The target is a DUF1579 domain-containing protein from unclassified Acidobacteriota.

Target sequence: MFSVQSLVILAIFWGQFPASGAAEARAHSWFGTWKLNPAKSTANPDSQVKRTTVKIEPWGEGLKVVYDMVGVRGGVTHMEWTGKFDGMDYPVQGVDFVLTHAYRRTGDRSYEITVKVDGSLAATASVVISPDGRTLTSVTTERNPQGRTLQTTSVYEKQ

Starting minibinder sequence: MAKITIIEDSNGDYFVYDPALPSFLPKNFKGLKSKETLKKIVRFLKRFAKKFGDYEVVVEKKED

In silico complex, binder last:
């Protein structure tokens, strides 16, 4: 017969060292520094972005994602997201409005991002790491003002 | 010159659309019913545009 204290102790131990969090910190192929490859990505002739770098690193039970971008005029913008693979909304820092991302694992080398602006769904992204661990491909789905689905592909190479 | 488009629909709601935005930002911000959120987005895009590239901000009304 388990006491109330035994149930509390078990819950505390389960929260301290979840196996999935430790495995994500040590082994996952999405960790690293990734540079956008425009030639393999959806063409955008009006793009004002010269270079995009995404750094993905372990952070406690989850991950930190840092976006650094250089514009065609040489200006730099920096954005950060810190969160977990738990489907919960976490804020993106570096913008003047409420932007949130929610991460959910979909496979050993894949996950999905749900993007919301001010709490409203704006886009989803499906992310896949290649078997050799060198390529990160993100396919973003969103709706235009006419309600049509638009998809864009962003291919990143590991640095 | 890239074009940042703000669309006011027939209900008075605002929709921000910019295919030239960085890939980690949404390409559009549909269903914005808060003028304060729109002001924050416009302020961010103007600051971003000034440092980043050649942008033109255009406001259009959606015809239905």
């Amino acid at each position: 017969m388990f006491s109330v204290q035994s149930l509390v102790i078990l819950a505390i131990f389960w929260g301290q060292f979840p196996a999935s969090g430790a495995a994500e910190a040590r082994a996952h192929s999405w960790f690293g520094t990734w540079k956008l490859n425009p030639a393999k990505s959806t063409a955008n002739p009006d793009s004002q972005v010269k270079r995009t770098t995404v750094k993905i690193e372990p952070w406690g039970e989850g991950l930190k994602v840092v976006y650094d971008m250089v514009g065609v005029r040489g200006g730099v913008t920096h954005m950060e997201w810190t969160g977990k693979f738990d489907g919960m909304d976490y804020p993106v820092q570096g913008v003047d409005f409420v932007l949130t991302h929610a991460y959910r694992r979909t496979g050993d080398r894949s996950y999905e991002i749900t993007v919301k602006v001010d709490g409203s769904l704006a886009a989803t992204a499906s992310v896949v790491i290649s078997p050799d661990g060198r390529t990160l491909t993100s396919v973003t789905t969103e709706r235009n003002p006419q309600g049509r689905t638009l998809q864009t592909t962003s291919v990143y190479e590991k640095q | 010159m890239a074009k940042i488009t703000i669309i006011e629909d027939s209900n008075g709601d605002y929709f921000v659309y910019d295919p030239a935005l960085p890939s980690f930002l949404p390409k559009n911000f549909k269903g914005l019913k808060s003028k304060e959120t729109l002001k924050k987005i416009v302020r961010f895009l103007k600051r971003f545009a000034k440092k980043f590239g050649d942008y033109e901000v255009v406001v259009e009304k959606k015809e239905d």

All structures and binding outcomes described here are computed predictions, not experimental measurements.

The first variant, I41E, is expected to be a weaker binder than the starting design. Ile41, in the binder's helix, rests against the target's Phe97, and with glutamate there the complex cannot be modelled with confidence. A charge is probably a poor partner for this aromatic ring. The starting design remains the baseline, the best design so far, on which each variant is built.

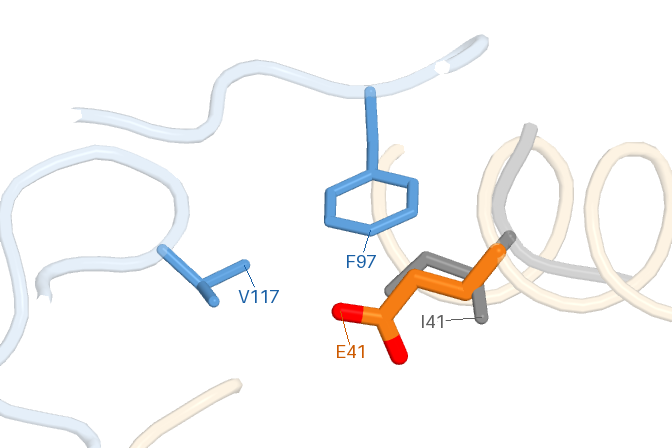
I41E beside target Phe97 and Val117, with the old side chain in gray, the new one in orange and target residues in blue. Dashes in these pictures mark polar contacts in a single prediction; only those that persist from model to model count as bonds in the text.

K40R+D54G is expected to enhance affinity greatly. In the helix, Lys40 touches target Phe97, whereas arginine reaches Asp96 as well, bringing a broad, positive group toward an acidic residue. In the loop after the helix, glycine gives up the backbone hydrogen bond to target Gln48 and the salt bridge to Arg73 made by Asp54. The benefit could come from arginine's reach, glycine's flexibility or both. The pair becomes the baseline.

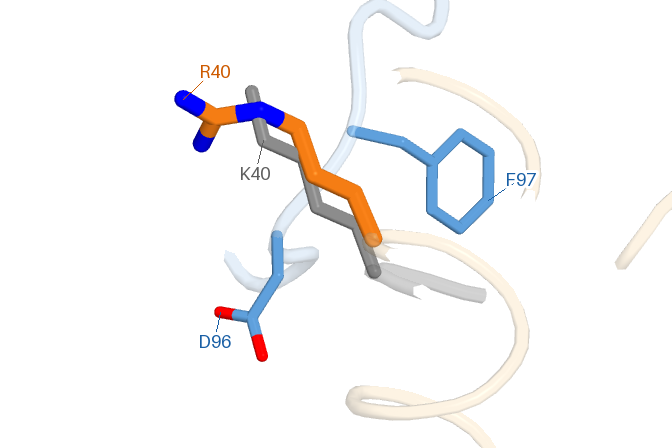
K40R with target Asp96 and Phe97.

With K30P added, the design is expected to be a stronger binder, and this substitution is also kept. Lys30, in the long loop before the helix, only grazes target Pro145, and proline only grazes Leu121. Proline may instead work by stiffening the loop, where the binder's Asn28 gains a backbone hydrogen bond to target Glu142.

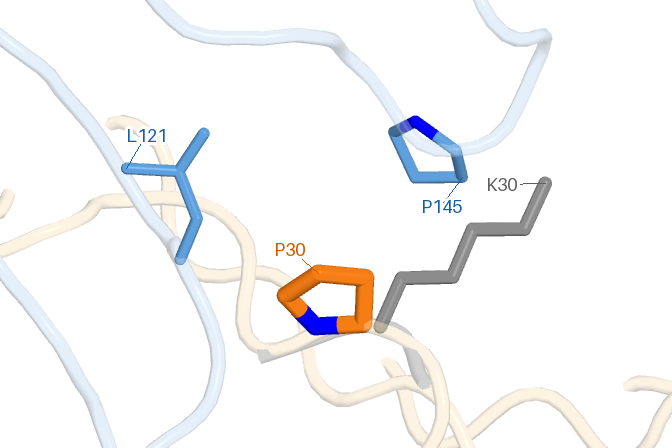
K30P with target Leu121 and Pro145.

A large reduction in affinity is expected from A20P+K51E. The binder's Ala20, early in the long loop, loses its backbone hydrogen bond to target Asn44, while Lys51, near the helix end, loses its bond to the backbone of target Val76. Either loss could be responsible, and the baseline stands.

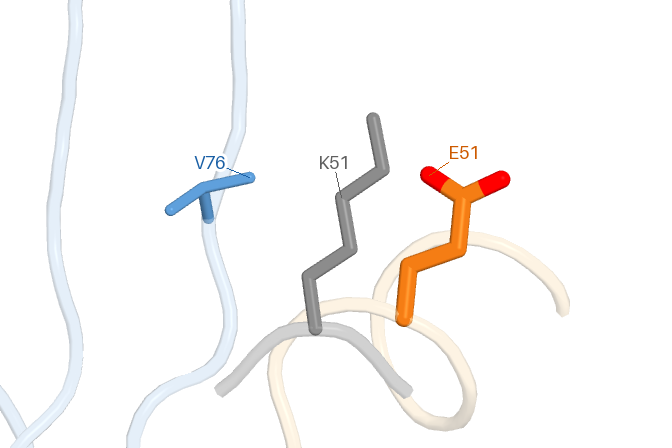
K51E near target Val76, with the old binder superimposed on the new pose.

F24G is expected to be a much weaker binder. The ring of Phe24 projects from the long loop onto Tyr67, Met69 and Met79 in the target's strands. Glycine has no side chain to cover this hydrophobic patch and may also loosen the loop.

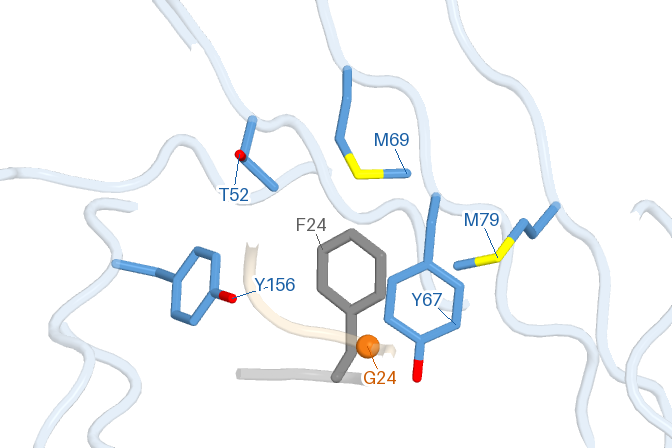
F24G with target Thr52, Tyr67, Met69, Met79 and Tyr156.

The variant L25F+F52Q is expected to reduce affinity sharply. In the long loop, phenylalanine keeps Leu25's contact with target Met79 and adds Phe97. At the helix end, Phe52 lies across target Val49, Met69, Gly71, Gly75 and Thr77; glutamine trades much of that nonpolar coverage for hydrogen bonds to Thr77 and the backbone of Met69 and Gly71. This pair alone cannot show which change is costly.

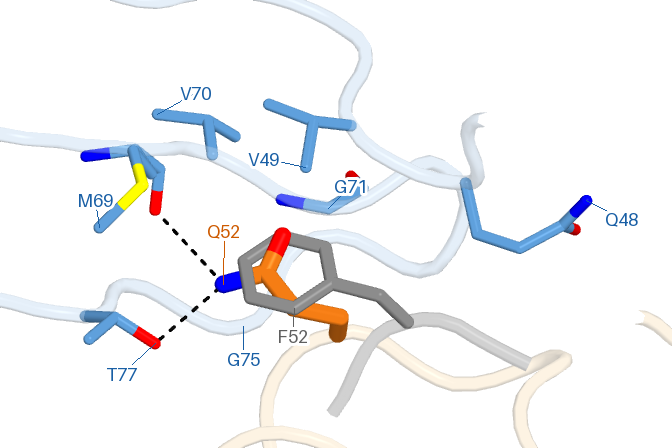
F52Q with target Val49, Met69, Gly71, Gly75 and Thr77.

L25F by itself is also expected to be a far weaker binder, so it could account for the preceding result. The ring touches target Met69 and Leu99 in addition to Met79, yet the binder's Arg43 loses its salt bridge to target Asp96. The bulkier residue may unsettle the fit elsewhere, a reminder that extra contact need not help.

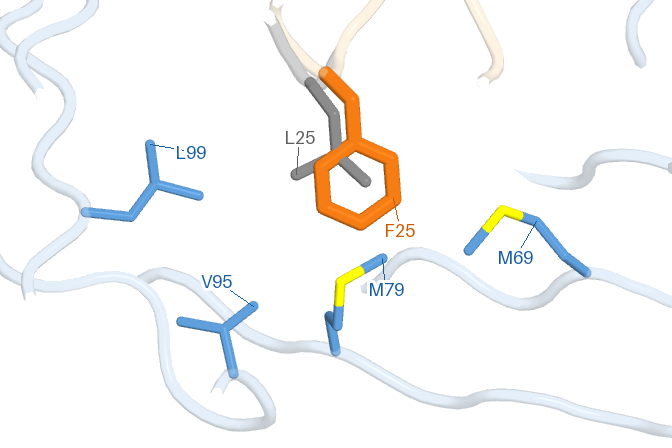
L25F with target Met69, Met79, Val95 and Leu99.

Affinity is expected to fall with K27I+K62R. In the long loop, isoleucine preserves Lys27's contact and backbone hydrogen bond with target Glu142, but removes a positive charge beside that acid. Near the binder's C-terminus, arginine fails to retain Lys62's hydrogen bond to the backbone of target Pro145. The two effects cannot be separated.

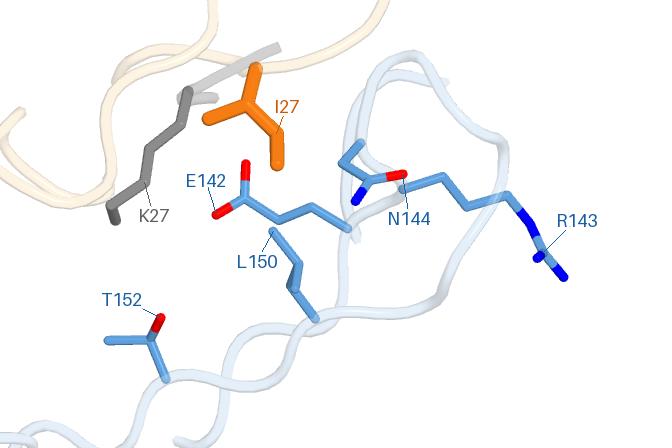
K27I with target Glu142, Arg143 and Asn144.

Tested alone, K51E is expected to reduce affinity substantially. The binder's lysine can donate a hydrogen bond to the backbone carbonyl of target Val76, whereas glutamate cannot and only skims the region. Losing this tie at the helix end is a likely explanation.

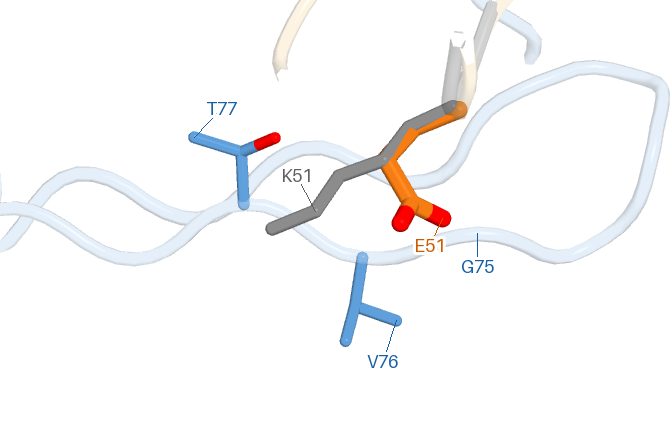
K51E with target Gly75, Val76 and Thr77.

A20P alone is likewise expected to give a much weaker binder. The hydrogen bond from Ala20's backbone to target Asn44 disappears, and proline finds no stable contact. Proline lacks an amide hydrogen and restricts the backbone, either of which could matter. Each half of A20P+K51E is thus unfavorable in its own right.

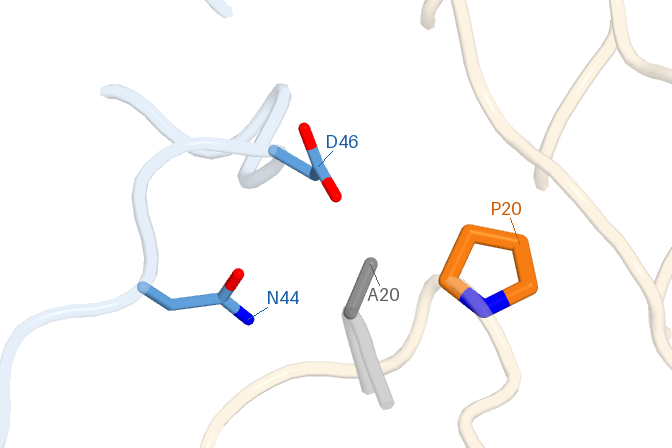
A20P with target Asn44 and Asp46.

For F24L, a steep drop in affinity is expected. Leucine still reaches target Tyr67, Met69 and Met79 and adds Thr52, so the contacts alone do not explain the result. Together with F24G, it suggests that this patch prefers the size and flat face of phenylalanine.

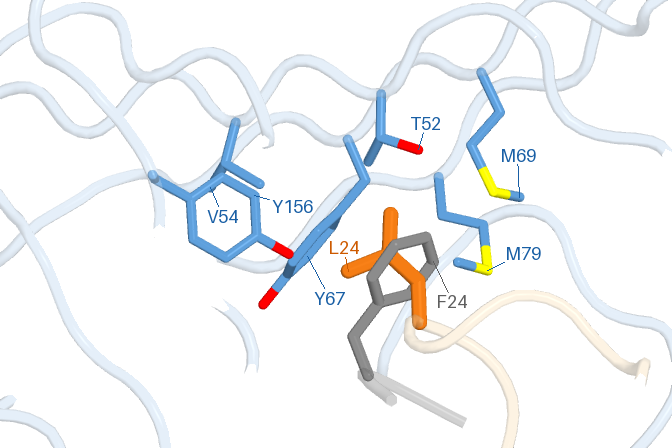
F24L with target Thr52, Tyr67, Met69 and Met79.

K3F+L25N is expected to be a far weaker binder. Lys3, in the binder's first strand, has no lasting target contact, while phenylalanine there meets target Met1. Asparagine at binder position 25 leaves target Met79 and merely brushes Gln146, and the binder shifts on the target. Losing leucine's hydrophobic contact is a plausible cause, though it is not isolated.

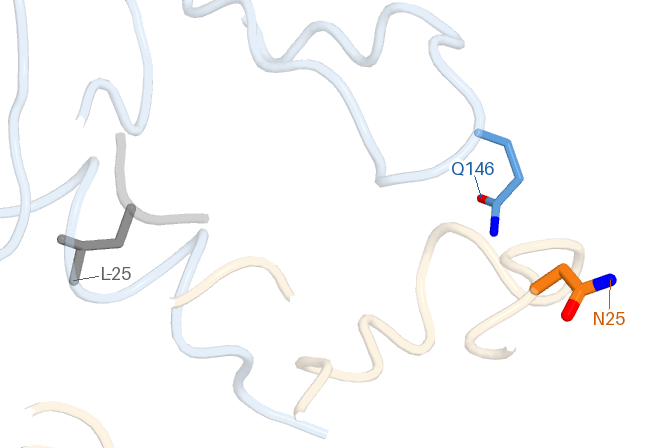
L25N near target Gln146, with the old binder superimposed on the new pose.

Y17P+F52Q is expected to reduce affinity considerably. Tyr17, in the binder's second strand, leans on target Pro145; proline loses that contact and may disrupt the strand. Gln52 keeps some of phenylalanine's contacts, with target Val49 and Gly71, and forms hydrogen bonds to Thr77 and the backbone of Gly71 and Val72. Again, glutamine's own contribution is unresolved.

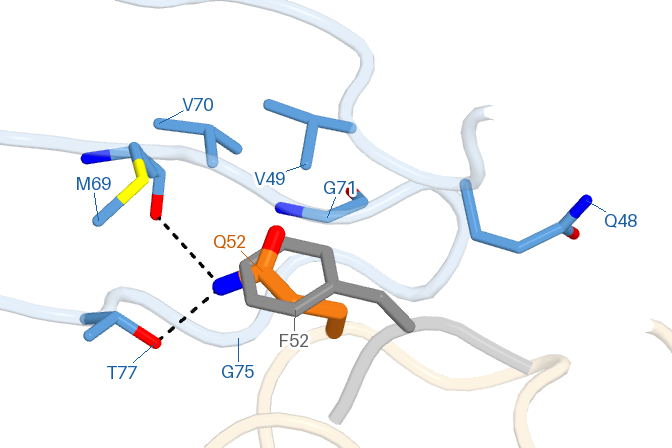
F52Q with target Val49, Met69, Gly71 and Thr77.

The combination I41V+F52Q is expected to be a stronger binder and becomes the baseline. Valine, smaller than isoleucine but still nonpolar, maintains the contact with target Phe97. The pose shifts, and Gln52 exchanges phenylalanine's contacts around target Val49 and Met69 for a place against Gln48, Gly71 and Arg73, hydrogen bonding to the backbone of Val72 and Arg73. An amide suits such exposed backbone, but neither substitution can be credited alone. The binder's Ala20 now bonds with target Gln48 instead of Asn44, so its earlier partner appears replaceable.

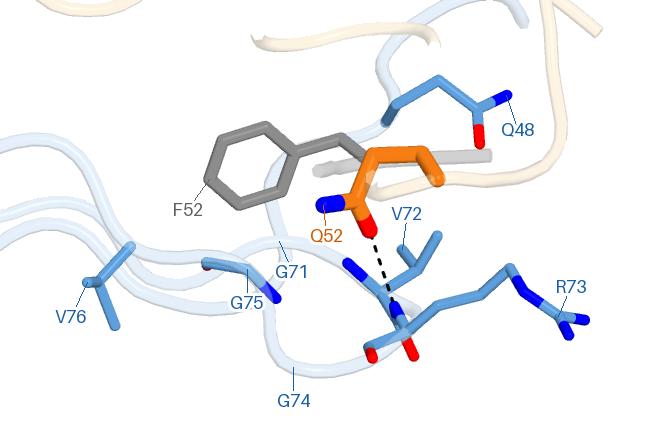
F52Q with target Gln48, Gly71, Val72 and Arg73.

Against this baseline, K62W is expected to reduce affinity greatly. Tryptophan loses Lys62's hydrogen bond to the backbone of target Pro145 and makes no steady contact in return. As arginine also lost this bond, lysine's flexible, amine-tipped chain may fit the site particularly well.

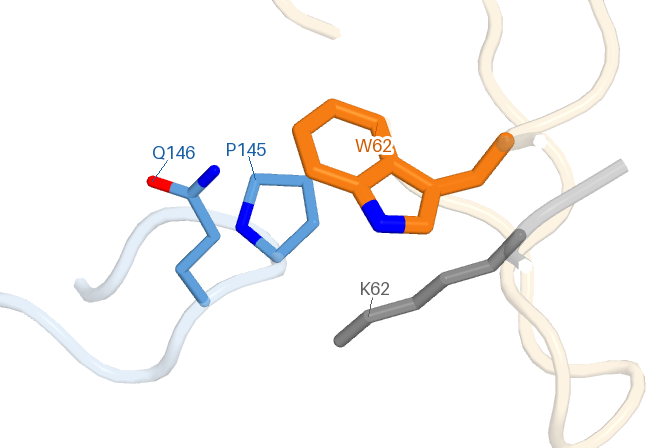
K62W with target Pro145 and Gln146.

A weaker binder is expected from F15T+T37R. In the second strand, threonine gives up Phe15's contacts with target Asn144 and Pro145. Early in the helix, arginine still touches target Asp118 but lacks Thr37's hydrogen bond, despite its complementary charge. Either change may contribute.

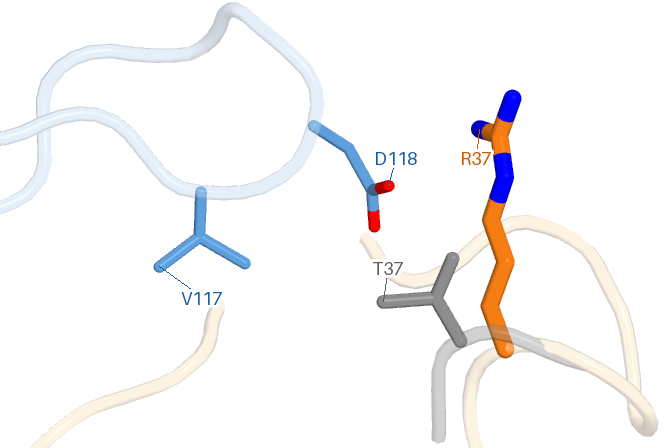
T37R with target Val117 and Asp118.

F29L+F44L is expected to lower affinity markedly. In the baseline, the long loop's Phe29 contacts target Phe97 and Val117, and the helix's Phe44 covers target Val95, Asp96 and Phe97. With leucine at both positions, no reliable pose emerges, perhaps because both rings flanking Phe97 are gone.

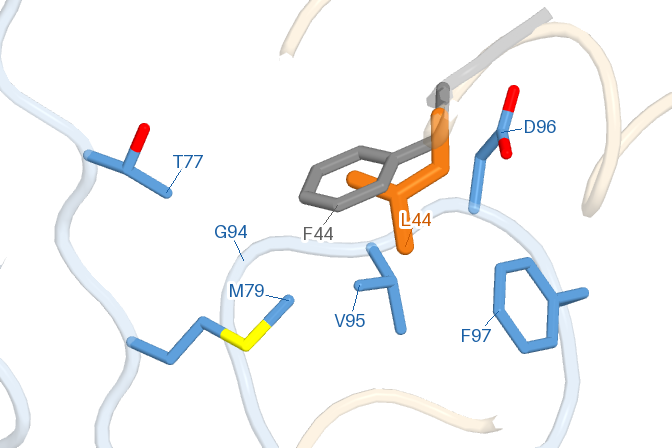
F44L with target Val95, Asp96 and Phe97.

On its own, F29L is expected to be a much weaker binder. Leucine retains target Val117 but loses Phe97, suggesting that the binder needs an aromatic ring to span both. The separate effect of F44L remains unknown.

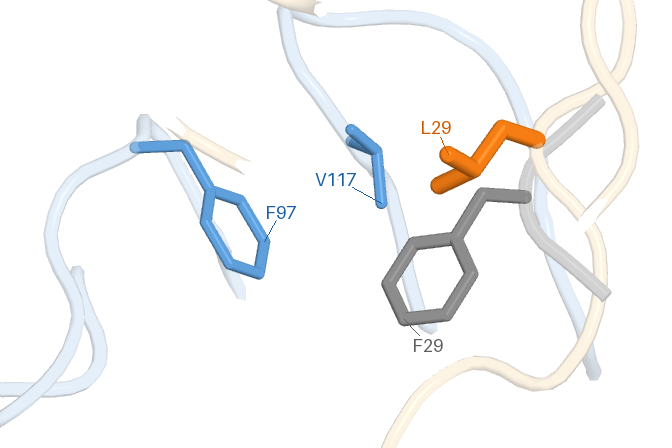
F29L with target Phe97 and Val117.

F24W+F29L is also expected to reduce affinity heavily. Tryptophan holds Phe24's contacts with target Tyr67, Met69 and Met79 but loses Thr52, and Leu29 again misses target Phe97. Since F29L is already costly, this shows only that the larger ring does not rescue it.

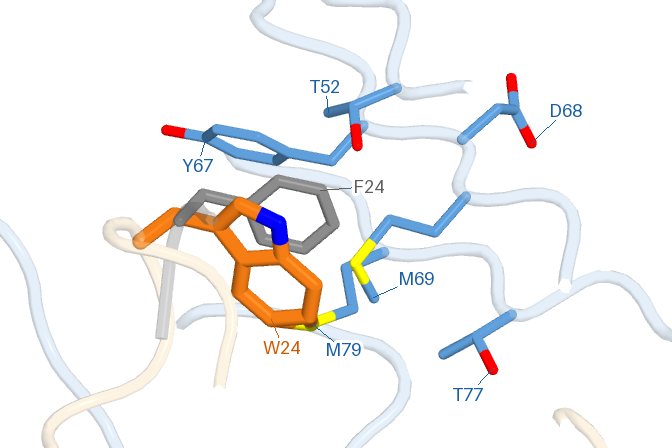
F24W with target Thr52, Tyr67, Met69 and Met79.

The best design overall therefore carries K30P+K40R+I41V+F52Q+D54G. It has a confidently modelled interface and is expected to be a far stronger binder than the starting design.

Final sequence: MAKITIIEDSNGDYFVYDPALPSFLPKNFPGLKSKETLKRVVRFLKRFAKKQGGYEVVVEKKED

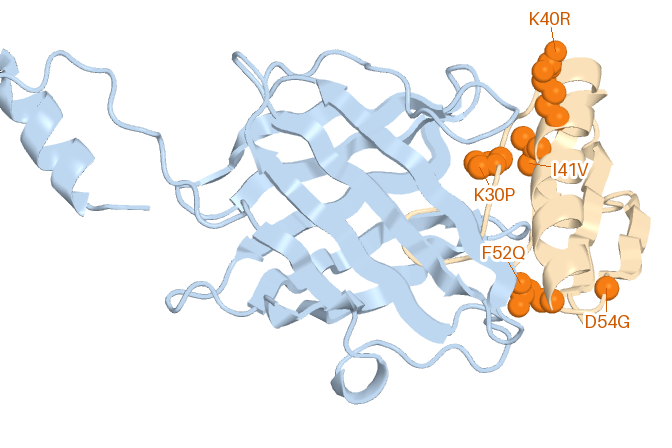
The final complex, with the target in pale blue, the binder in pale orange and side chains that differ from the start as orange spheres.

The predictions favor a binder that covers two hydrophobic areas of this target with well-fitted side chains. Over target Tyr67, Met69 and Met79, they favor phenylalanine at binder position 24 and leucine at 25. Around target Phe97 and Val117, they favor phenylalanine at 29 and a branched, nonpolar residue at 41, with Phe44 alongside. Smaller residues at 24 or 29, a ring at 25 and glutamate at 41 are best avoided.

Around these areas, the predictions favor lysines at binder positions 51 and 62 to bond with the target backbone at Val76 and Pro145, rather than an acid at 51 or a bulky aromatic at 62. The binder's Arg40, Arg43 and Arg47 complement target Asp96, and its Thr37 bonds to Asp118, though none is tested alone. Arg40 with Gly54, and Val41 with Gln52, are supported only as pairs. In the long loop, proline is favored at position 30 but should be kept from position 20, where the backbone itself bonds to the target.